The target was an NAD-dependent epimerase/dehydratase domain-containing protein from Rhodococcus sp. 2G, and the binder was a 118-residue nanobody. All structures and binding changes described here are computational predictions, not experimental observations.

Target sequence: MHATDYDLIINAAGQIWGDPATIRRRLETATADAIDAATAADCPLIHIGSSLEYGPRNSPQWSDETAELRPTSPYALCKAATSEQVLEYPRGVVIRSGLVLSRDISSQSLLGKIRDQAAAAAAPTDTVPAEALSMVRNPVHVDDLASAVATIARFALQQRLTHNVYNCAGPSATTVGTLAAHVRKQYSLPPLEVDPSVPALYDLISTDRLRQETGWQPRYSIESGDWLD

Starting nanobody: EVQLVESGGGLVQPGGSLRLSCAASGYTSGIDSMGWYRQAPGKGREFVAAISRGGSTDYADSVKGRFTISRDNSKNTVYLQMNSLRAEDTAVYYCAADPPGFPDLAYWGQGTQVTVSS

Structure prediction before any mutation:
Amino acid sequence: MHATDYDLIINAAGQIWGDPATIRRRLETATADAIDAATAADCPLIHIGSSLEYGPRNSPQWSDETAELRPTSPYALCKAATSEQVLEYPRGVVIRSGLVLSRDISSQSLLGKIRDQAAAAAAPTDTVPAEALSMVRNPVHVDDLASAVATIARFALQQRLTHNVYNCAGPSATTVGTLAAHVRKQYSLPPLEVDPSVPALYDLISTDRLRQETGWQPRYSIESGDWLD
Amino acid sequence: EVQLVESGGGLVQPGGSLRLSCAASGYTSGIDSMGWYRQAPGKGREFVAAISRGGSTDYADSVKGRFTISRDNSKNTVYLQMNSLRAEDTAVYYCAADPPGFPDLAYWGQGTQVTVSS
């Protein structure tokens, strides 16, 4: 062991904006570094994965942690691969997070692009894609994700975890289009139209394992809008 | 929408070379990165290489030093020069592009078969 001993390591790397050619390398490097540090310290490693590792479904089924992984995008493939690497470490734990909601909305994020979309986009690349708006998800407030991470970390340090993968997401299914309406109302903008001819895909995950094992409960809701104020 | 069409696959002996091409059409101005993925029978799709419009590159460790990705922005075309090919490089190679900020969305080509066999 080096002079600096860690009781716990948390890998929360996961931004998907910036130079697209290097996003995968940054995520893989951060994950490899976290595994090396956890191995050297012989401590738990908590890694924030993504519900996108399950891949979207064609029906409104909720994926539990036993669901088959069917990643369908470069980002999802990378998240699935890095989560797999963490799980090879005996003290590795993966939290598969749903879409995260935060007051601090980056212009490069999905919520920022929703906020900033003009009513009439000049080119197709200026619009939120119809497929994104039609997707059904159960988003999680960033403070609820943080409380889940803290809860899982406490259980890991106490050797009380019975699994190495936990889903963390909000309590309610919503379309991204409905979420867009909440975000844009904050800025006195009309909601984006959801094209009903675009088939819905479902990125819904069950939090039963986390809630039943630890007593964790989400505290925020989309309906109140209090995560935006 | 963006359409991607791969070409250049084929049968080659170990140690040989191939050059793959991926031509993009449609609204390519919203795409900054293109890349190559591959899928061997019974395996998941894996990353091979990527290049941004500005020329930044990234490679899987298994292909570094053997494969070179390049881009001709005037033709909206990305190339993968594959040298020193090995049996384990046998796969269907797919061209990919994704819009930043939309992690469940991707544009994929139909794939081109590369077979490395003696």

Residues are numbered sequentially along each chain, without an antibody numbering scheme. In the starting model, the binder's CDR3 lay across a largely nonpolar surface: F102 rested against target L110, K113, V128 and P129, P103 against I16, L52 and Y75, and D104 against L52 and M135. Framework residues Y37 and W108 covered target P74 and L77. CDR1 and CDR2 met the helix beginning at target P20, with binder D32 and S33 against that proline, S56 hydrogen-bonded to target D19, and D58 salt-bridged to target R24 and R25.

Each variant was compared with its parent, the best design up to that point. All mutations were in the binder.

## Variant 1: S52->N/D58->Y

Against the parent, the S52->N/D58->Y variant was predicted to bind far more weakly. In CDR2, S52 had only grazed target D19 and A21, while D58 had paired with R24 and R25. The variant could not be placed reliably, so its contacts were unknown. Tyrosine lacks the charge that complements those arginines, a plausible cause, though N52 may have contributed. The parent was kept.

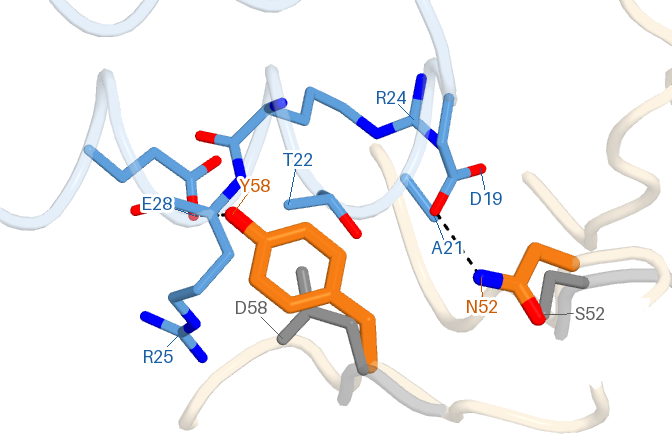
Close-up of S52->N/D58->Y, with old side chains in gray, new ones in orange, and target residues, including D19, A21, R24 and R25, in blue. In every panel, a dashed line is a polar contact in that particular model; a bond that most other predictions lack is treated as absent in the text.

## Variant 2: I51->L/D58->T

I51->L/D58->T was a large predicted regression from the parent. I51, also in CDR2, had made only marginal contact with target A21. Again no dependable binding geometry emerged. Exchanging isoleucine for leucine is conservative, so suspicion fell on the neutral threonine at 58, although neither mutation was tested alone. Both were dropped.

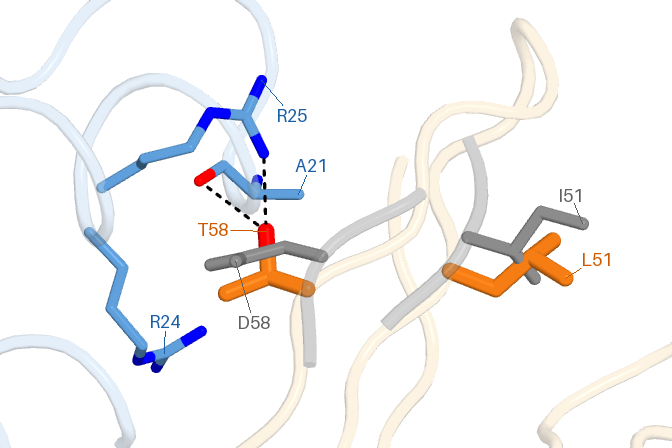
Close-up of I51->L/D58->T with target A21, R24 and R25.

## Variant 3: D32->F

The D32->F change seemed to do little to predicted binding. In CDR1, the aspartate had leaned on target P20; the phenylalanine met T125 instead, as did neighboring binder I31. The backbone hydrogen bonds from binder T57 and Y59 to target R25 and R24 disappeared, along with a like-charge encounter between binder E1 and target E131. Gains and losses may have canceled, and D32 stayed.

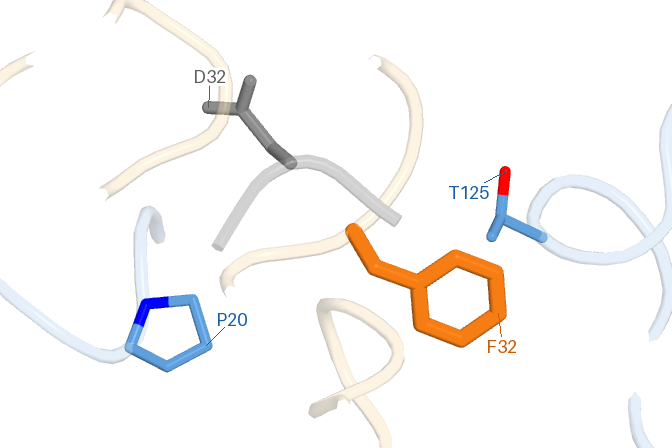
Close-up of D32->F with target P20 and T125.

## Variant 4: T57->E/F102->W

Introduced into the parent, T57->E/F102->W loosened binding in the model. The larger ring at CDR3 position 102 kept the phenylalanine's partners and also reached target I114 and A132. In CDR2, however, E57 only brushed target R25, losing the backbone hydrogen bond T57 had made, and binder Y59 lost its bond to R24. A broader contact patch evidently did not guarantee a better design, but the cost could not be assigned to either mutation. The pair was discarded.

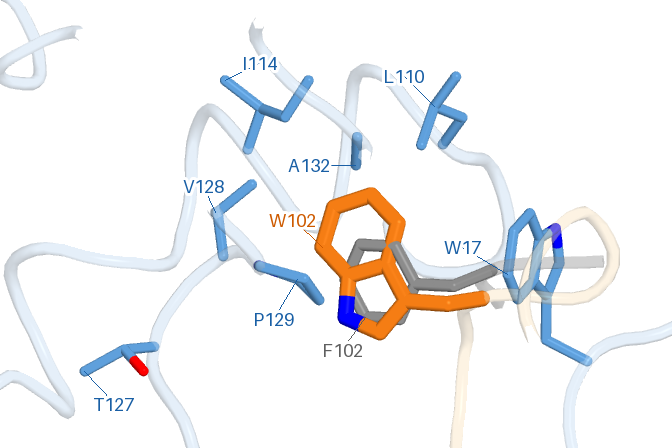
Close-up of F102->W with target L110, I114, V128, P129 and A132.

## Variant 5: P100->G

The P100->G variant was expected to bind the target better. Both proline and glycine at this CDR3 position lay at the fringe of target K113. Elsewhere, binder T57 lost its hydrogen bond to R25 and D98 its contact with P74, so the contacts did not explain the gain. Glycine permits backbone angles that proline forbids and may have let the loop settle more comfortably. This variant became the parent.

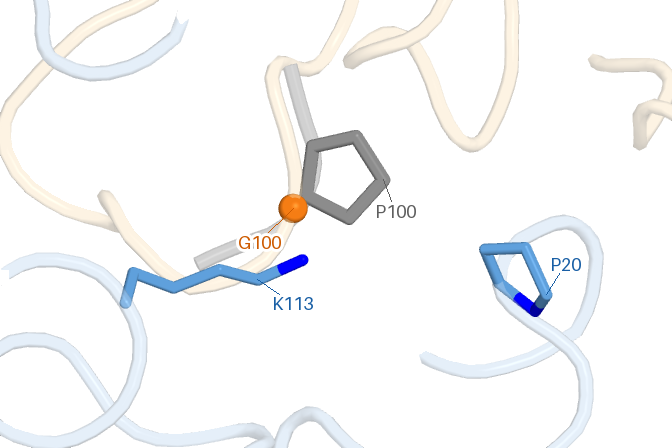
Close-up of P100->G with target P20 and K113.

## Variant 6: S33->F

With S33->F, predicted binding deteriorated sharply. The small CDR1 serine had sat against target P20, and phenylalanine spread over G18, D19 and P20. Binder D58 picked up target A21 and P103 picked up W17, but F102 lost A132 and P103 lost L52. The bulky ring may have wedged against the start of the helix and disturbed the seating of CDR3. S33 was retained.

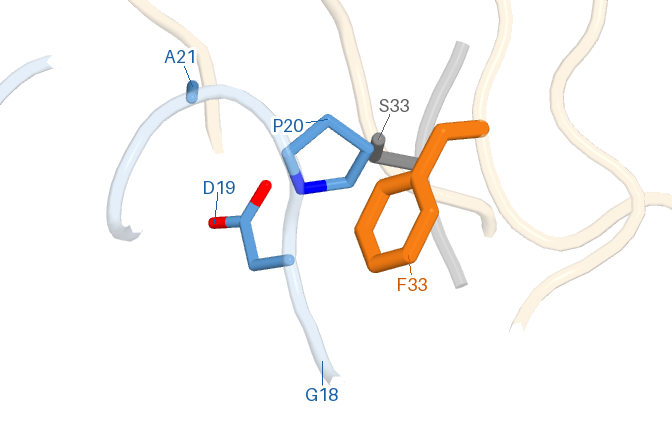
Close-up of S33->F with target G18, D19, P20 and A21.

## Variant 7: S29->F/S56->G

Relative to the parent, S29->F/S56->G was modelled as the tighter binder. S29 in CDR1 had had no consistent partner, whereas F29 lay against target P129, a favorable kind of pairing between aromatic and proline rings. G56 in CDR2 gave up the serine's hydrogen bond to target D19 and only skimmed D19 and A21. Binder T28 and Y107 gained hydrogen bonds to target T127 and E131 respectively, and A50 met A21. The new ring contact was an attractive explanation, but the credit could not be divided. Both mutations were carried forward.

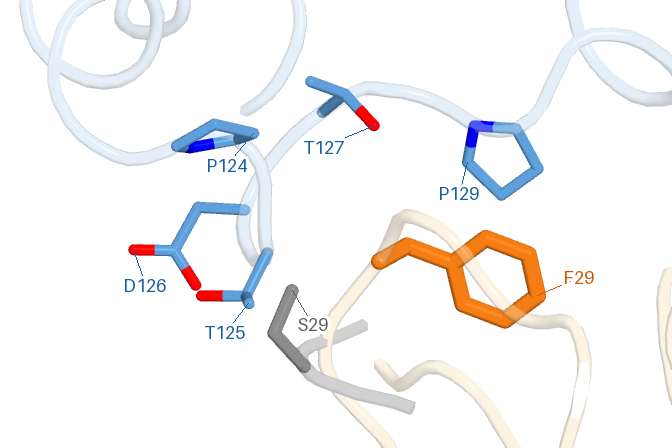
Close-up of S29->F, with the old binder laid onto the new pose, near target P124, T125, D126, T127 and P129.

## Variant 8: G56->D

G56->D was a step back in predicted affinity. Where glycine had made little contact, aspartate put a negative charge beside target D19, and binder S52 lost its contact with P20. Repulsion was a reasonable suspect, as was the added bulk. The parent stood.

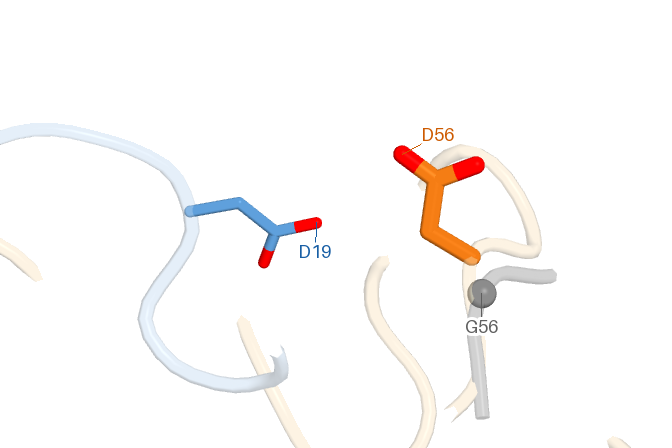
Close-up of G56->D with target D19.

## Variant 9: G56->R

The G56->R change appeared to hurt computed binding. Arginine formed a salt bridge with target D19 but also approached the positively charged R25. Binder D98 and P103 gained contacts with target P20 and W17 respectively, while Y107 lost its hydrogen bond to E131 and S52 again lost P20. Since both charges had fared worse than glycine, this site, flanked by an acid and a base, probably preferred something small and neutral. G56 remained.

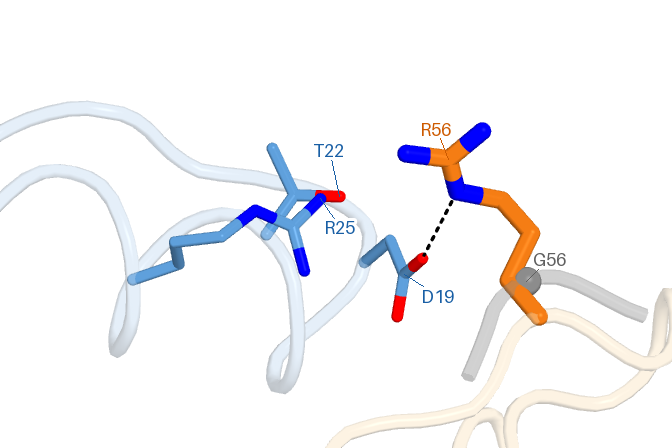
Close-up of G56->R with target D19, T22 and R25.

## Variant 10: S33->V/F102->E

Built into the parent, S33->V/F102->E greatly weakened predicted binding. V33 still touched target P20, as serine had. E102 abandoned the ring's contacts with target L110, K113, V128, P129 and A132 for a salt bridge with R137. The whole pose shifted: binder Y27 moved onto target P129 and F29 onto L110, while A50 and S52 lost A21 and P20. An ion pair was probably a poor substitute for nonpolar burial, though the branched valine could also have mattered. Neither mutation was kept.

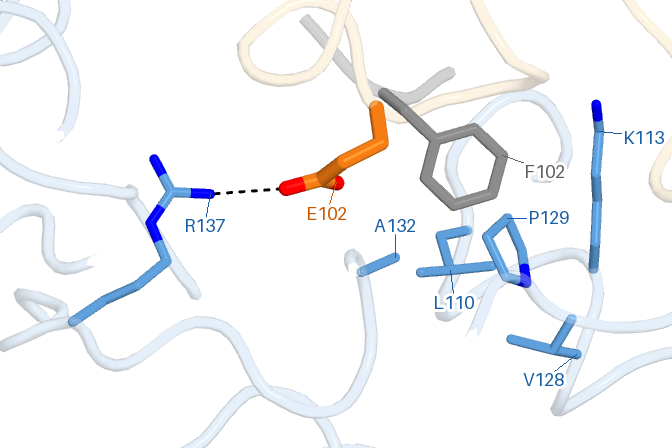
Close-up of F102->E with target L110, K113, V128, P129, A132 and R137.

## Variant 11: D98->E/D104->E

The D98->E/D104->E variant bound the target better, according to the prediction. Both CDR3 mutations kept the negative charge and added a methylene group. E98 reached target P74, where D98 had no lasting contact in the parent. E104 did what D104 had been doing, lying against target L52 and M135 while salt-bridging to R137. Binder S52 also gained a contact with A21. Extra reach may have improved the fit at either position. This became the new parent.

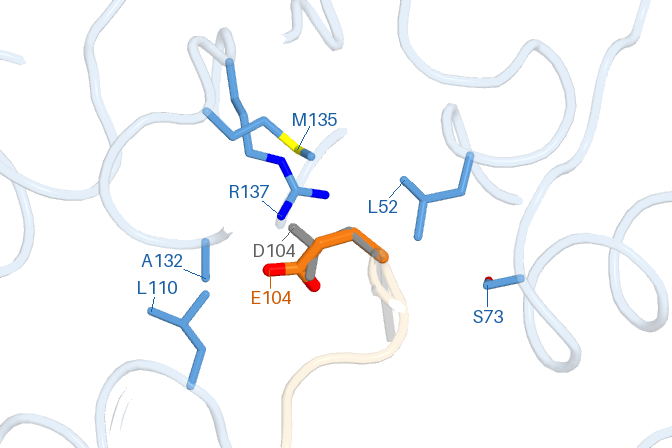
Close-up of D104->E with target L52, M135 and R137.

## Variant 12: D32->A/E104->V

For D32->A/E104->V, computed binding fell far below the parent's. A32 preserved the contact with target P20. V104 still met L52 and M135 but could not pair with R137, and binder S52 and L105 lost target A21 and A132 respectively. Because position 32 had earlier tolerated losing its charge, the missing salt bridge at 104 was the likelier cause. The parent was unchanged.

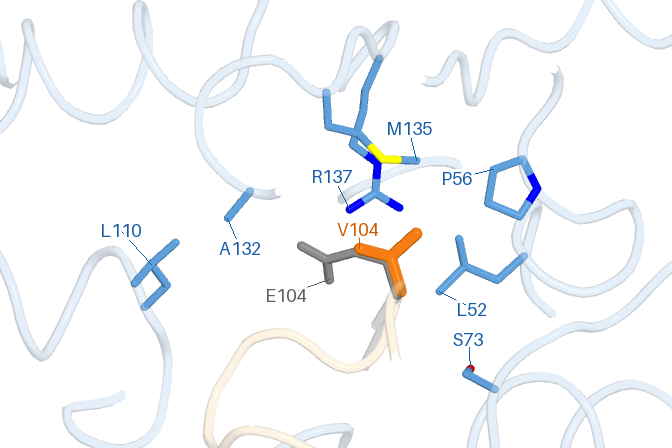
Close-up of E104->V with target L52, M135 and R137.

## Variant 13: F29->G/G101->I

Compared with the parent, F29->G/G101->I was expected to bind much more weakly. G29 had no ring to lay against target P129. In CDR3, G101 had made a backbone-to-backbone hydrogen bond with target L110; isoleucine replaced it with contacts to K113, I114 and Q117. Binder F102 lost K113, and D58 lost its salt bridge to R24. The branched side chain may have pushed the loop off the target backbone, but the missing F29 ring was an equally plausible cost. Both mutations were set aside.

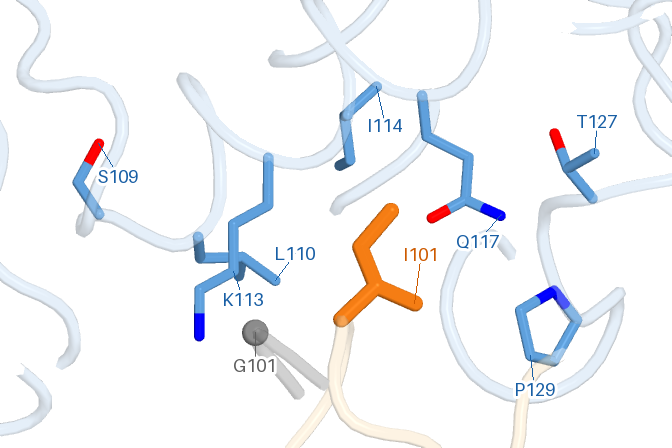
Close-up of G101->I with target L110, K113, I114 and Q117.

## Variant 14: D58->K/Y107->T

D58->K/Y107->T brought a steep decline in predicted binding. In the parent, D58 had bridged target R24 and R25, while Y107 in CDR3 had only lightly touched P129 and E131. The model found no trustworthy arrangement for this variant. Lysine would face two like charges, which made it the stronger suspect, although T107 was not tested separately. The parent was kept.

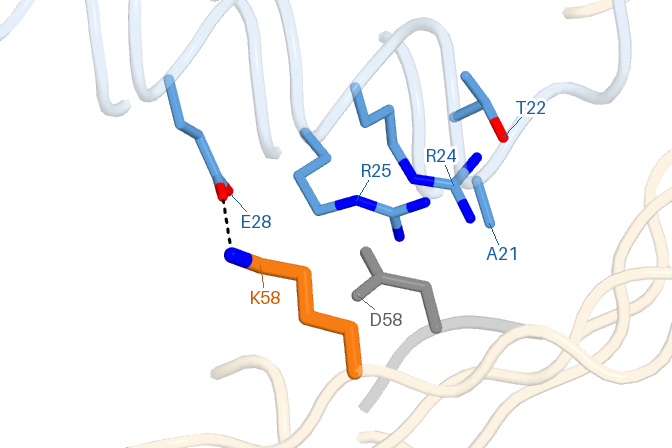
Close-up of D58->K with target A21, T22, R24, R25 and E28.

## The resulting design

The best design was variant 11, carrying S29->F/S56->G/D98->E/P100->G/D104->E. It was predicted to bind far better than the starting nanobody, with a confidently modelled interface.

Final nanobody: EVQLVESGGGLVQPGGSLRLSCAASGYTFGIDSMGWYRQAPGKGREFVAAISRGGGTDYADSVKGRFTISRDNSKNTVYLQMNSLRAEDTAVYYCAAEPGGFPELAYWGQGTQVTVSS

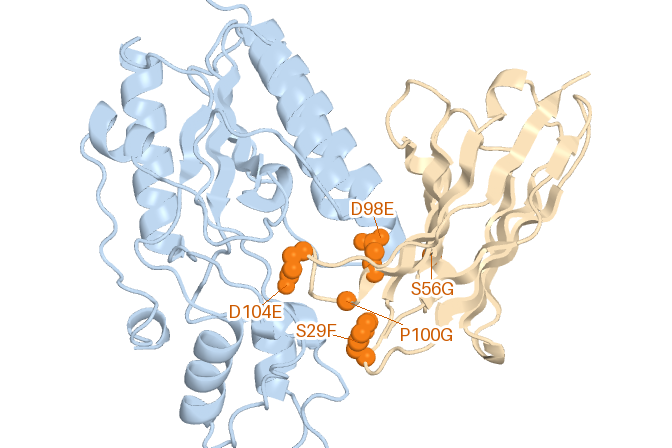
The whole final complex, with the target in pale blue, the binder in pale orange, and side chains that differ from the start as orange spheres.

## What this target wants

The predictions favored an acid at binder 58, facing target R24 and R25. Every variant that replaced it lost a reliable pose, although each carried a second mutation. They also favored an acid at 104, able to lie along target L52 and M135 and pair with R137; the best design had glutamate both there and at 98, beside target P74.

The nonpolar part of the interface was carried by F102 on the target surface around L110, V128 and P129, supported by F29, P103 and L105, with framework Y37 and W108 over target P74. Glycine was favored at 100 and, over the alternatives tried in that parent, at 56 and 101, the last hydrogen-bonding to the backbone of target L110. Position 33 did best as a small serine, while 32 was more forgiving.

The predictions argued against bulk at 33 and either charge at 56. Less certainly, because the mutations came in pairs, they argued against a branched side chain at 101, losing the ring at 29, trading the ring at 102 for a charge, or removing either key acid. Added contacts and salt bridges were no assurance of better predicted binding when existing ones were lost.